# Reading a minibinder interface on GreA, one swap at a time

A tyrosine, flanked by a valine and a serine, sits in a long, serine-rich loop of the transcription elongation factor GreA from Gryllotalpicola. That loop, with the strands and helices nearby, is the site for an 83-residue helical minibinder.

Target sequence: MSQETTVTFLTQEAYDRLNDELTYLETTGRIEIAKRIEVAREEGDLKENGGYHAAKDQQGVQEARIVTIKSLLAHSKVGVAPESNGIVEPGTLVTAVIAGAEDTFVVGNREIAKDSEYSVYSEQSPIGAAILGLKIGDKTSYTAPNGRDIAVEITDVQTWTGQ

Starting binder: GKEERLREILEASVDGYIPQFELVSAIVELLNQISPEYFPAFLAIIAEYIPREKLRDRIERRAYEELKEDKKEALKEAMRRRQ

The two are predicted to dock like this:
């Protein structure tokens, strides 16, 4: 996958929610944080003003989020999650035995399962990349950051429905 | 410091780059390296990144099971006081 053509799957709901967040952050959000900084500055010595520094930190967090959302929306493919055919792909809910323990997770960008009780594993992560395209019953392994090979067996794959 | 390292690992987990068992191992490693008086602060950071109670409880319980024996009581107490 070339870096110039990386495309992230998003559900329509995730795309709309991200777009709404971006609109808020770029308009009302910027105005509100700028006001908080101004108010904190008026309350005293900037070197010792914890409220000012906290507001500046939050501004940085918000600006970084804006950049992230813009990039994600610009490089996304929006659609309906794939109908389950037993194959691991973005937008599927996967059950696997990983290092001998069962785990159930969504494959894809965290935004498509943001409010769920399931972990989300990126298709670009070592484990995600190792399991894409596998079917129920398939086995593989990937190398963890500590250099150990981690065994994975796919035991179930279903369409991620947002719940 | 250790708190910054915890935040980096949690960010990678939330972004989907490390599976749950690797997150648990990293948390255990950090908890084994710090004084128990800092456990409440570590648990607070975990809750910041993993707000969903059932998922967080599974991760913390697994960390408790793998932690060095002499630190388990302190972690259990820190988890209890947070409730």
């Amino acid at each position: 996958m070339s870096q110039e053509t990386t495309v992230t799957f998003l559900t329509q709901e995730a795309y709309d929610r991200l777009n709404d967040e971006l609109t808020y952050l770029e308009t009302t959000g910027r105005i509100e944080i700028a006001k908080r900084i101004e108010v904190a500055r008026e309350e005293g010595d900037l070197k010792e003003n914890g409220g000012y520094h906290a507001a500046k930190d939050q501004q940085g967090v918000q600006e970084a989020r804006i950049v992230t959302i813009k990039s994600l929306l610009a490089h996304s493919k929006v659609g309906v999650a794939p109908e389950s055919n037993g194959i691991v792909e973005p937008g599927t809910l996967v059950t696997a035995v990983i290092a001998g323990a069962e785990d159930t997770f969504v494959v894809g960008n965290r935004e498509i399962a943001k409010d769920s009780e399931y972990s989300v594993y990126s298709e670009q992560s070592p484990i995600g990349a190792a399991i894409l395209g596998l079917k129920i019953g398939d086995k593989t392994s990937y190398t963890a950051p500590n250099g150990r090979d981690i065994a994975v067996e796919i035991t179930d794959v279903q369409t991620w429905t947002g719940q | 410091g250790k708190e910054e390292r915890l935040r980096e690992i949690l960010e990678a987990s939330v972004d989907g780059y490390i599976p749950q068992f690797e997150l648990v191992s990293a948390i255990v490693e950090l908890l084994n390296q710090i004084s128990p008086e800092y456990f409440p602060a570590f648990l607070a950071i975990i809750a910041e990144y993993i707000p969903r109670e059932k998922l967080r409880d599974r991760i913390e319980r697994r960390a408790y099971e793998e932690l060095k024996e002499d630190k388990k009581e302190a972690l259990k107490e820190a988890m209890r006081r947070r409730q």

The structures and effects described here are all computed, so each verdict comes from a prediction and none from an assay.

In the starting model, binder residues 14 to 21 run from the end of helix 1 through a short loop into helix 2, meeting the target's R110, Y121, S122, S125 and a nonpolar patch. Binder residues R52, K54, L55 and R58 gather around the target's E117. Each mutant is made from and compared with the baseline, the best design so far.

## S13→T

S13→T is predicted to weaken binding. The binder's S13, in helix 1, only grazes the target's V120, and the mutant has no reliable placement on the target. Threonine's β-branch may fit this helix poorly, but so faint a contact explains little. Serine stays.

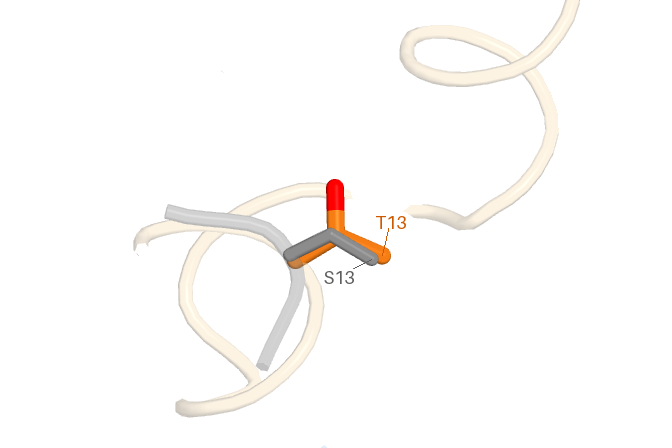
S13→T laid onto the baseline pose, with the old side chain gray, the new one orange and no target residue (blue in these close-ups) near enough to draw. In every panel, a dashed line is a polar contact in that particular model; the discussion ignores those that don't recur across predictions.

## Q20→K

Predicted affinity is lower with Q20→K. The binder's Q20, in helix 2, hydrogen-bonds through its backbone to the target's Y121. Lysine has the same backbone, yet the mutant cannot be docked with confidence. Its charge or extra length may be unwelcome, though the contacts do not say, and glutamine is kept.

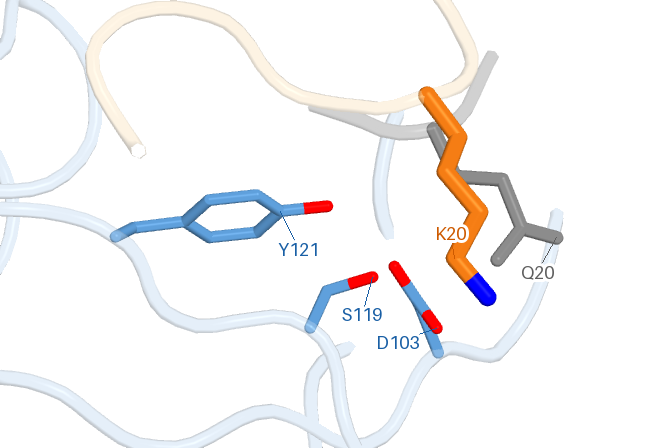
Q20→K with the target's D103, S119 and Y121.

## G16→E

G16→E is predicted to be deleterious. The binder's G16, in the loop after helix 1, makes a backbone-to-backbone hydrogen bond with the target's S122, and its backbone also bonds to S125. With glutamate, the pose becomes uncertain. Such a close main-chain approach plausibly leaves little room for a side chain, and the swap is dropped.

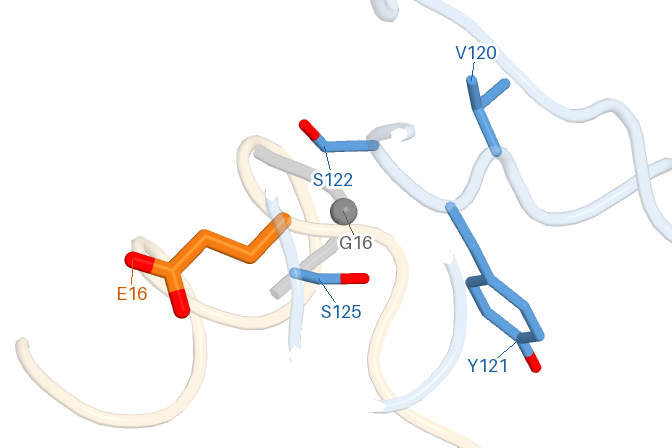
G16→E laid onto the baseline pose, with the target's V120, Y121, S122 and S125.

## R52→Q

The R52→Q mutant is predicted to bind more tightly. The binder's R52, in the loop before helix 4, lies against the target's E117 and forms a salt bridge with it; glutamine rests on the target's D115 instead. An exposed salt bridge often earns little, because water competes for both charges, and a shorter, neutral side chain may fit this loop more easily. Q52 joins the baseline.

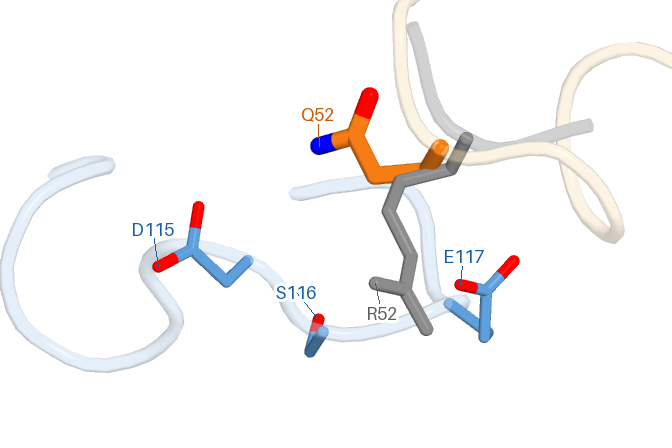
R52→Q with the target's D115, S116 and E117.

## Y17→W

Y17→W is predicted to be beneficial. In the binder's loop after helix 1, tyrosine lies against the target's S125, while tryptophan covers Q124, S125 and P126. The broader ring probably buries more surface, and proline is a good partner for an aromatic face. Although the binder's R58 loses its hydrogen bond to the backbone of the target's E117, W17 is carried forward.

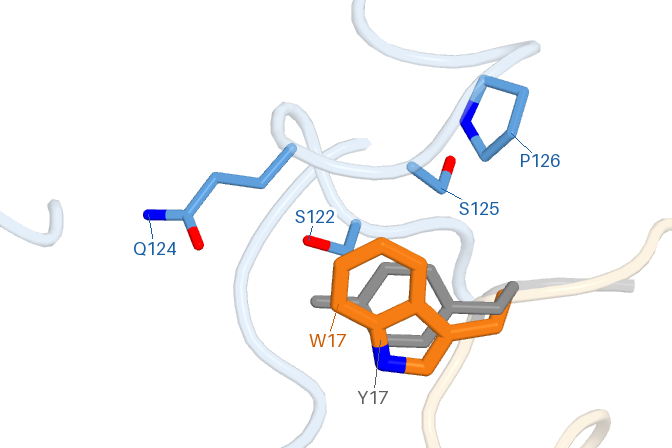
Y17→W with the target's S122, Q124, S125 and P126.

## R62→I

Binding is predicted to be weaker with R62→I. The binder's R62, in helix 4, just brushes the target's A101, and isoleucine makes no lasting contact. The lost touch is too light to explain much; a branched, nonpolar residue may simply suit this helix position less well. Arginine remains.

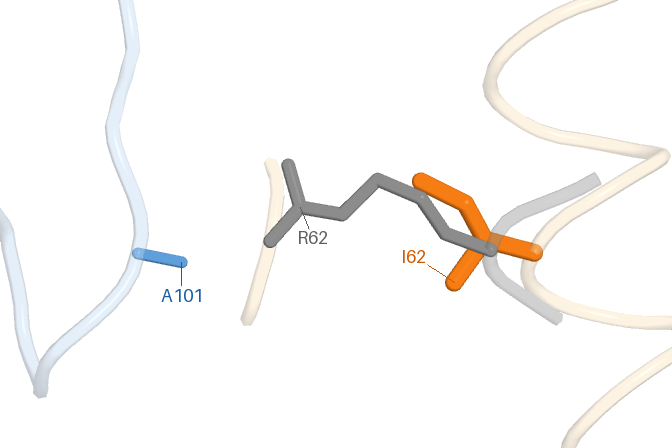
R62→I with the target's A101.

## G16→Y

Predicted affinity is far lower with G16→Y. Where the binder's glycine bonds through its backbone to the target's S122 and S125, tyrosine leaves no trustworthy pose. A ring probably cannot fit between such closely paired chains, and the baseline is unchanged.

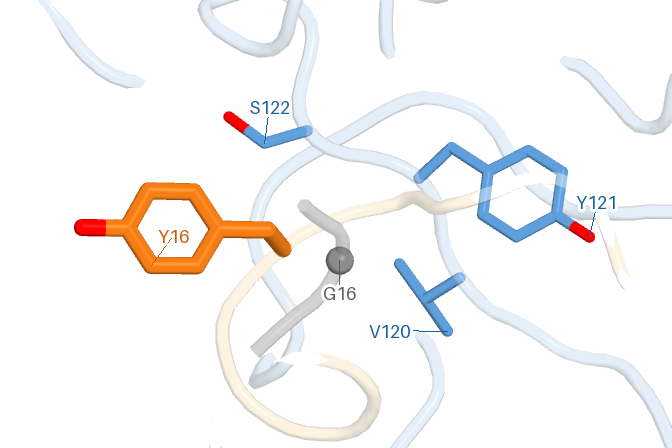
G16→Y laid onto the baseline pose, with the target's V120, Y121 and S122.

## G16→F

G16→F is predicted to be strongly deleterious. The model again cannot settle the binder, whose glycine had bonded to the target's S122 and S125. Phenylalanine is tyrosine without the hydroxyl, so that group is unlikely to be the obstacle. Glycine is retained.

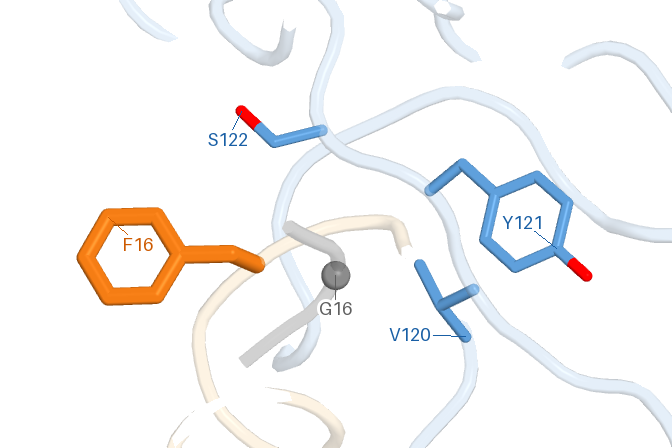
G16→F laid onto the baseline pose, with the target's V120, Y121 and S122.

## G16→K

The G16→K mutant is predicted to bind much more weakly. Glycine's backbone pairing with the target's S122 gives way to an uncertain placement. Both charges have now fared poorly at this binder position, which points to space or backbone shape more than electrostatics. The swap is set aside.

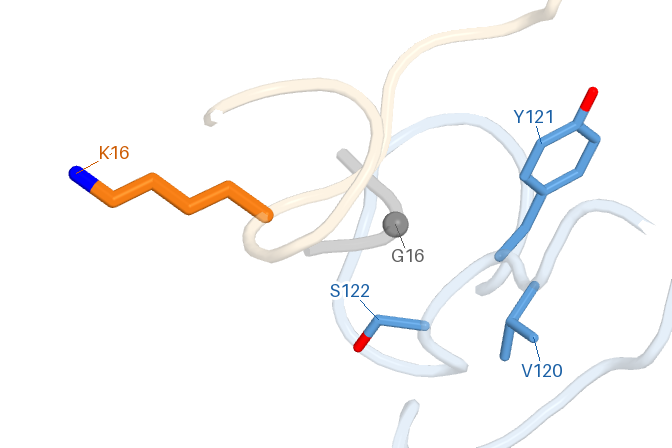
G16→K laid onto the baseline pose, with the target's V120, Y121 and S122.

## V14→D

V14→D is predicted to weaken binding. The binder's V14, in helix 1, rests against the target's R110, and aspartate replaces that packing with a salt bridge. The binder's D15 already pairs with R110, so another acid may add little while giving up nonpolar contact and helix stability. Valine stays.

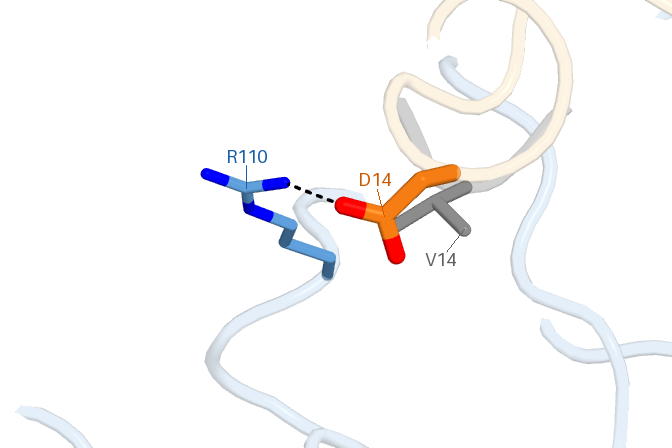
V14→D with the target's R110.

## G16→N

G16→N is predicted to reduce affinity sharply. The binder's glycine reaches the target's S122 and S125 with its backbone, whereas the asparagine mutant yields no dependable pose. Asparagine can often adopt glycine's unusual backbone angles, so the result hints that the side chain itself is in the way. It is not kept.

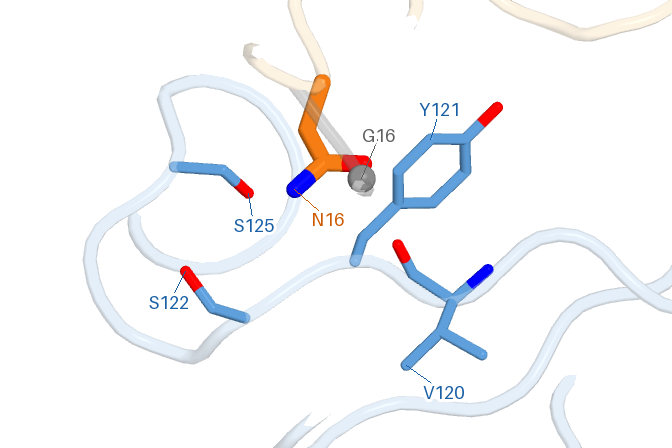
G16→N with the target's V120, Y121, S122 and S125.

## K54→E

The K54→E mutant is predicted to bind more weakly. In this baseline the binder's K54, in helix 4, makes only glancing contact with the target's E117. Glutamate packs against E117 and bonds to it through the backbone, and the binder's R58 regains its hydrogen bond to the E117 backbone. However, the swap brings like charges close together, and repulsion probably outweighs those gains. Lysine is kept.

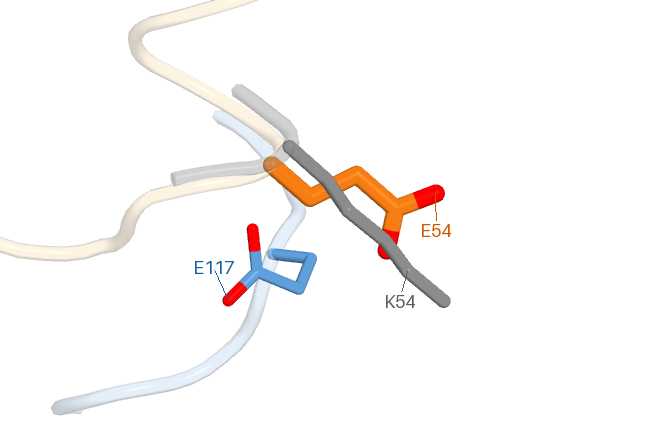
K54→E with the target's E117.

## G16→A

Predicted affinity falls steeply with G16→A. The binder shifts: in place of glycine's bonds to the target's S122 and S125, alanine touches Y121 and I127 and pairs with the I127 backbone. The binder's W17 leaves the target's Q124 and S125 for P145, and the binder's P19 and F21 pick up the target's I98 and A101, respectively. The salt bridge from the binder's D15 to the target's R110 is lost. Even a methyl group appears too much for the original fit, so glycine stays.

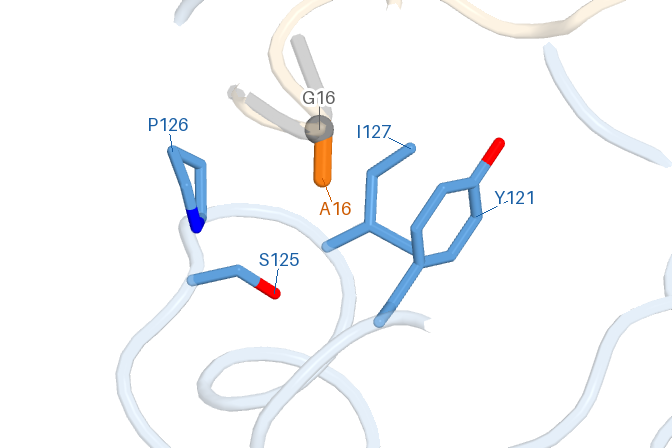
G16→A with the old binder laid onto the new pose, and the target's Y121, S125, P126 and I127.

## F21→E

F21→E is predicted to be neutral. The binder's F21, in helix 2, sits on the target's nonpolar I98, A99 and I150, while glutamate touches A101 in a shifted pose. The binder's G16 trades the target's S122 and S125 for the I127 backbone, and the binder's W17 gains the target's Y142 and P145. The binder's D15 loses its salt bridge to the target's R110.

The new contacts may offset the lost ones, although a similar shift accompanies a large predicted loss in G16→A. This tie between different poses is no evidence that the nonpolar patch accepts a charge, and F21 remains.

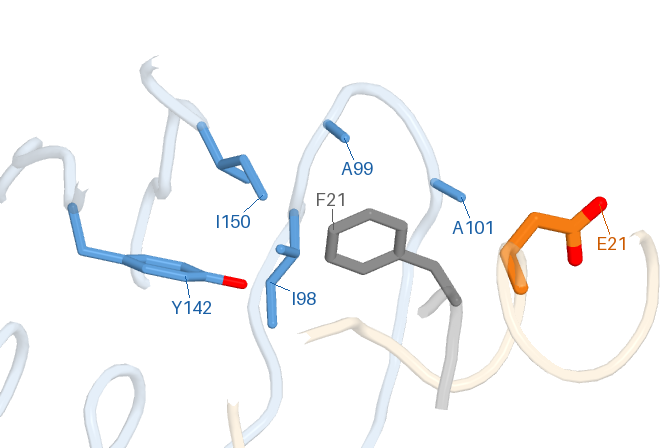
F21→E with the target's I98, A99, A101, Y142 and I150.

## R58→Q

Predicted affinity is about the same with R58→Q. In this baseline the binder's R58, in helix 4, has no persistent target contact, and glutamine makes none either. With little to lose or gain at the interface, the baseline keeps its arginine.

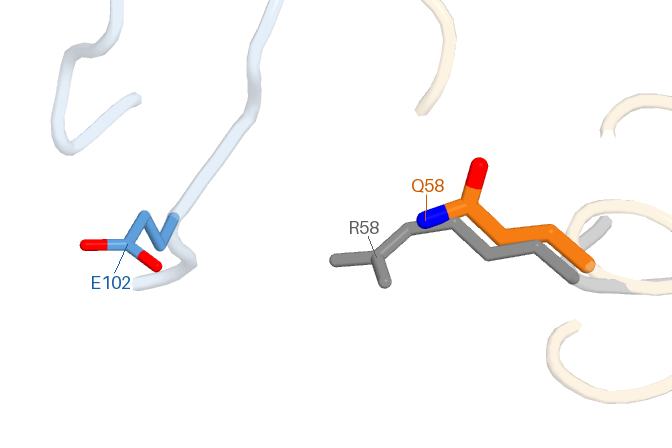
R58→Q with the target's E102.

## S13→Y

S13→Y is predicted to strengthen binding. The binder's serine only skims the target's V120, but tyrosine extends from helix 1 to pack against the target's S119 and hydrogen-bond with it. The binder's Q20 also gains a hydrogen bond to S119, and its L55 now packs on the target's E117. Tyrosine apparently offers the reach that serine and threonine lack, without threonine's β-branch. Y13 enters the baseline.

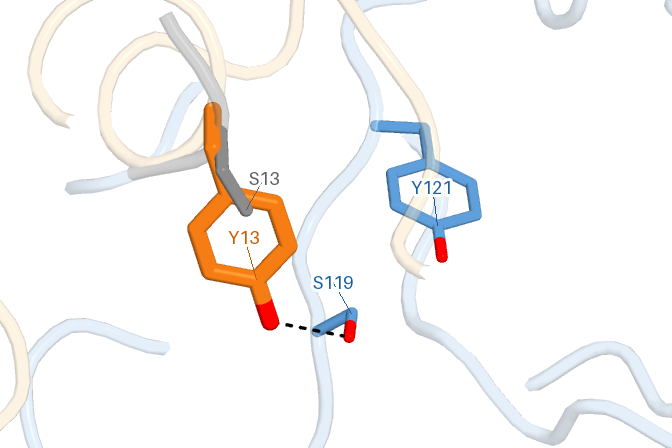
S13→Y with the target's S119 and Y121.

## The resulting design

The best design carries S13→Y/Y17→W/R52→Q. It is predicted to bind far more tightly than the starting binder, and its interface is modelled with confidence.

Final binder: GKEERLREILEAYVDGWIPQFELVSAIVELLNQISPEYFPAFLAIIAEYIPQEKLRDRIERRAYEELKEDKKEALKEAMRRRQ

In this model the binder's Q52 hydrogen-bonds to the backbone of the target's K114 and S116 and packs on E117. The binder's E22 also hydrogen-bonds to the target's Y142.

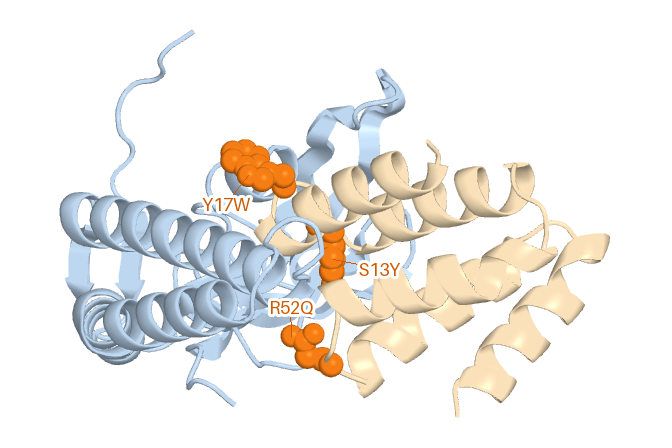
The final complex, with the target pale blue, the binder pale orange and the side chains that differ from the start as orange spheres.

## What this target wants from a binder

Above all, the predictions favor glycine at binder position 16, whose backbone meets the target's S122 and S125. Every replacement tried lowers predicted affinity. Nearby, they favor aromatic residues with reach: tryptophan at 17 over the target's Q124 to P126, and tyrosine at 13 against the target's S119. Glutamine at 20 serves the target's S119 and Y121, and the binder's P19 also rests on Y121.

At the target's R110, the favored arrangement is aspartate at binder position 15 with valine at 14. Phenylalanine at 21 covers the target's I98, A99 and I150 in the final pose, though glutamate does about as well in another pose. Around the target's E117, the predictions prefer neutral glutamine at 52, with the binder's K54 and L55 supplying packing and backbone hydrogen bonds. Position 58 accepts arginine or glutamine.

The predictions argue against any side chain at binder position 16, threonine at 13, lysine at 20, isoleucine at 62, and an acid at 14 or 54. They also caution against choosing a swap for its salt bridge alone: predicted affinity rises when one is removed at 52 and falls when one is added at 14.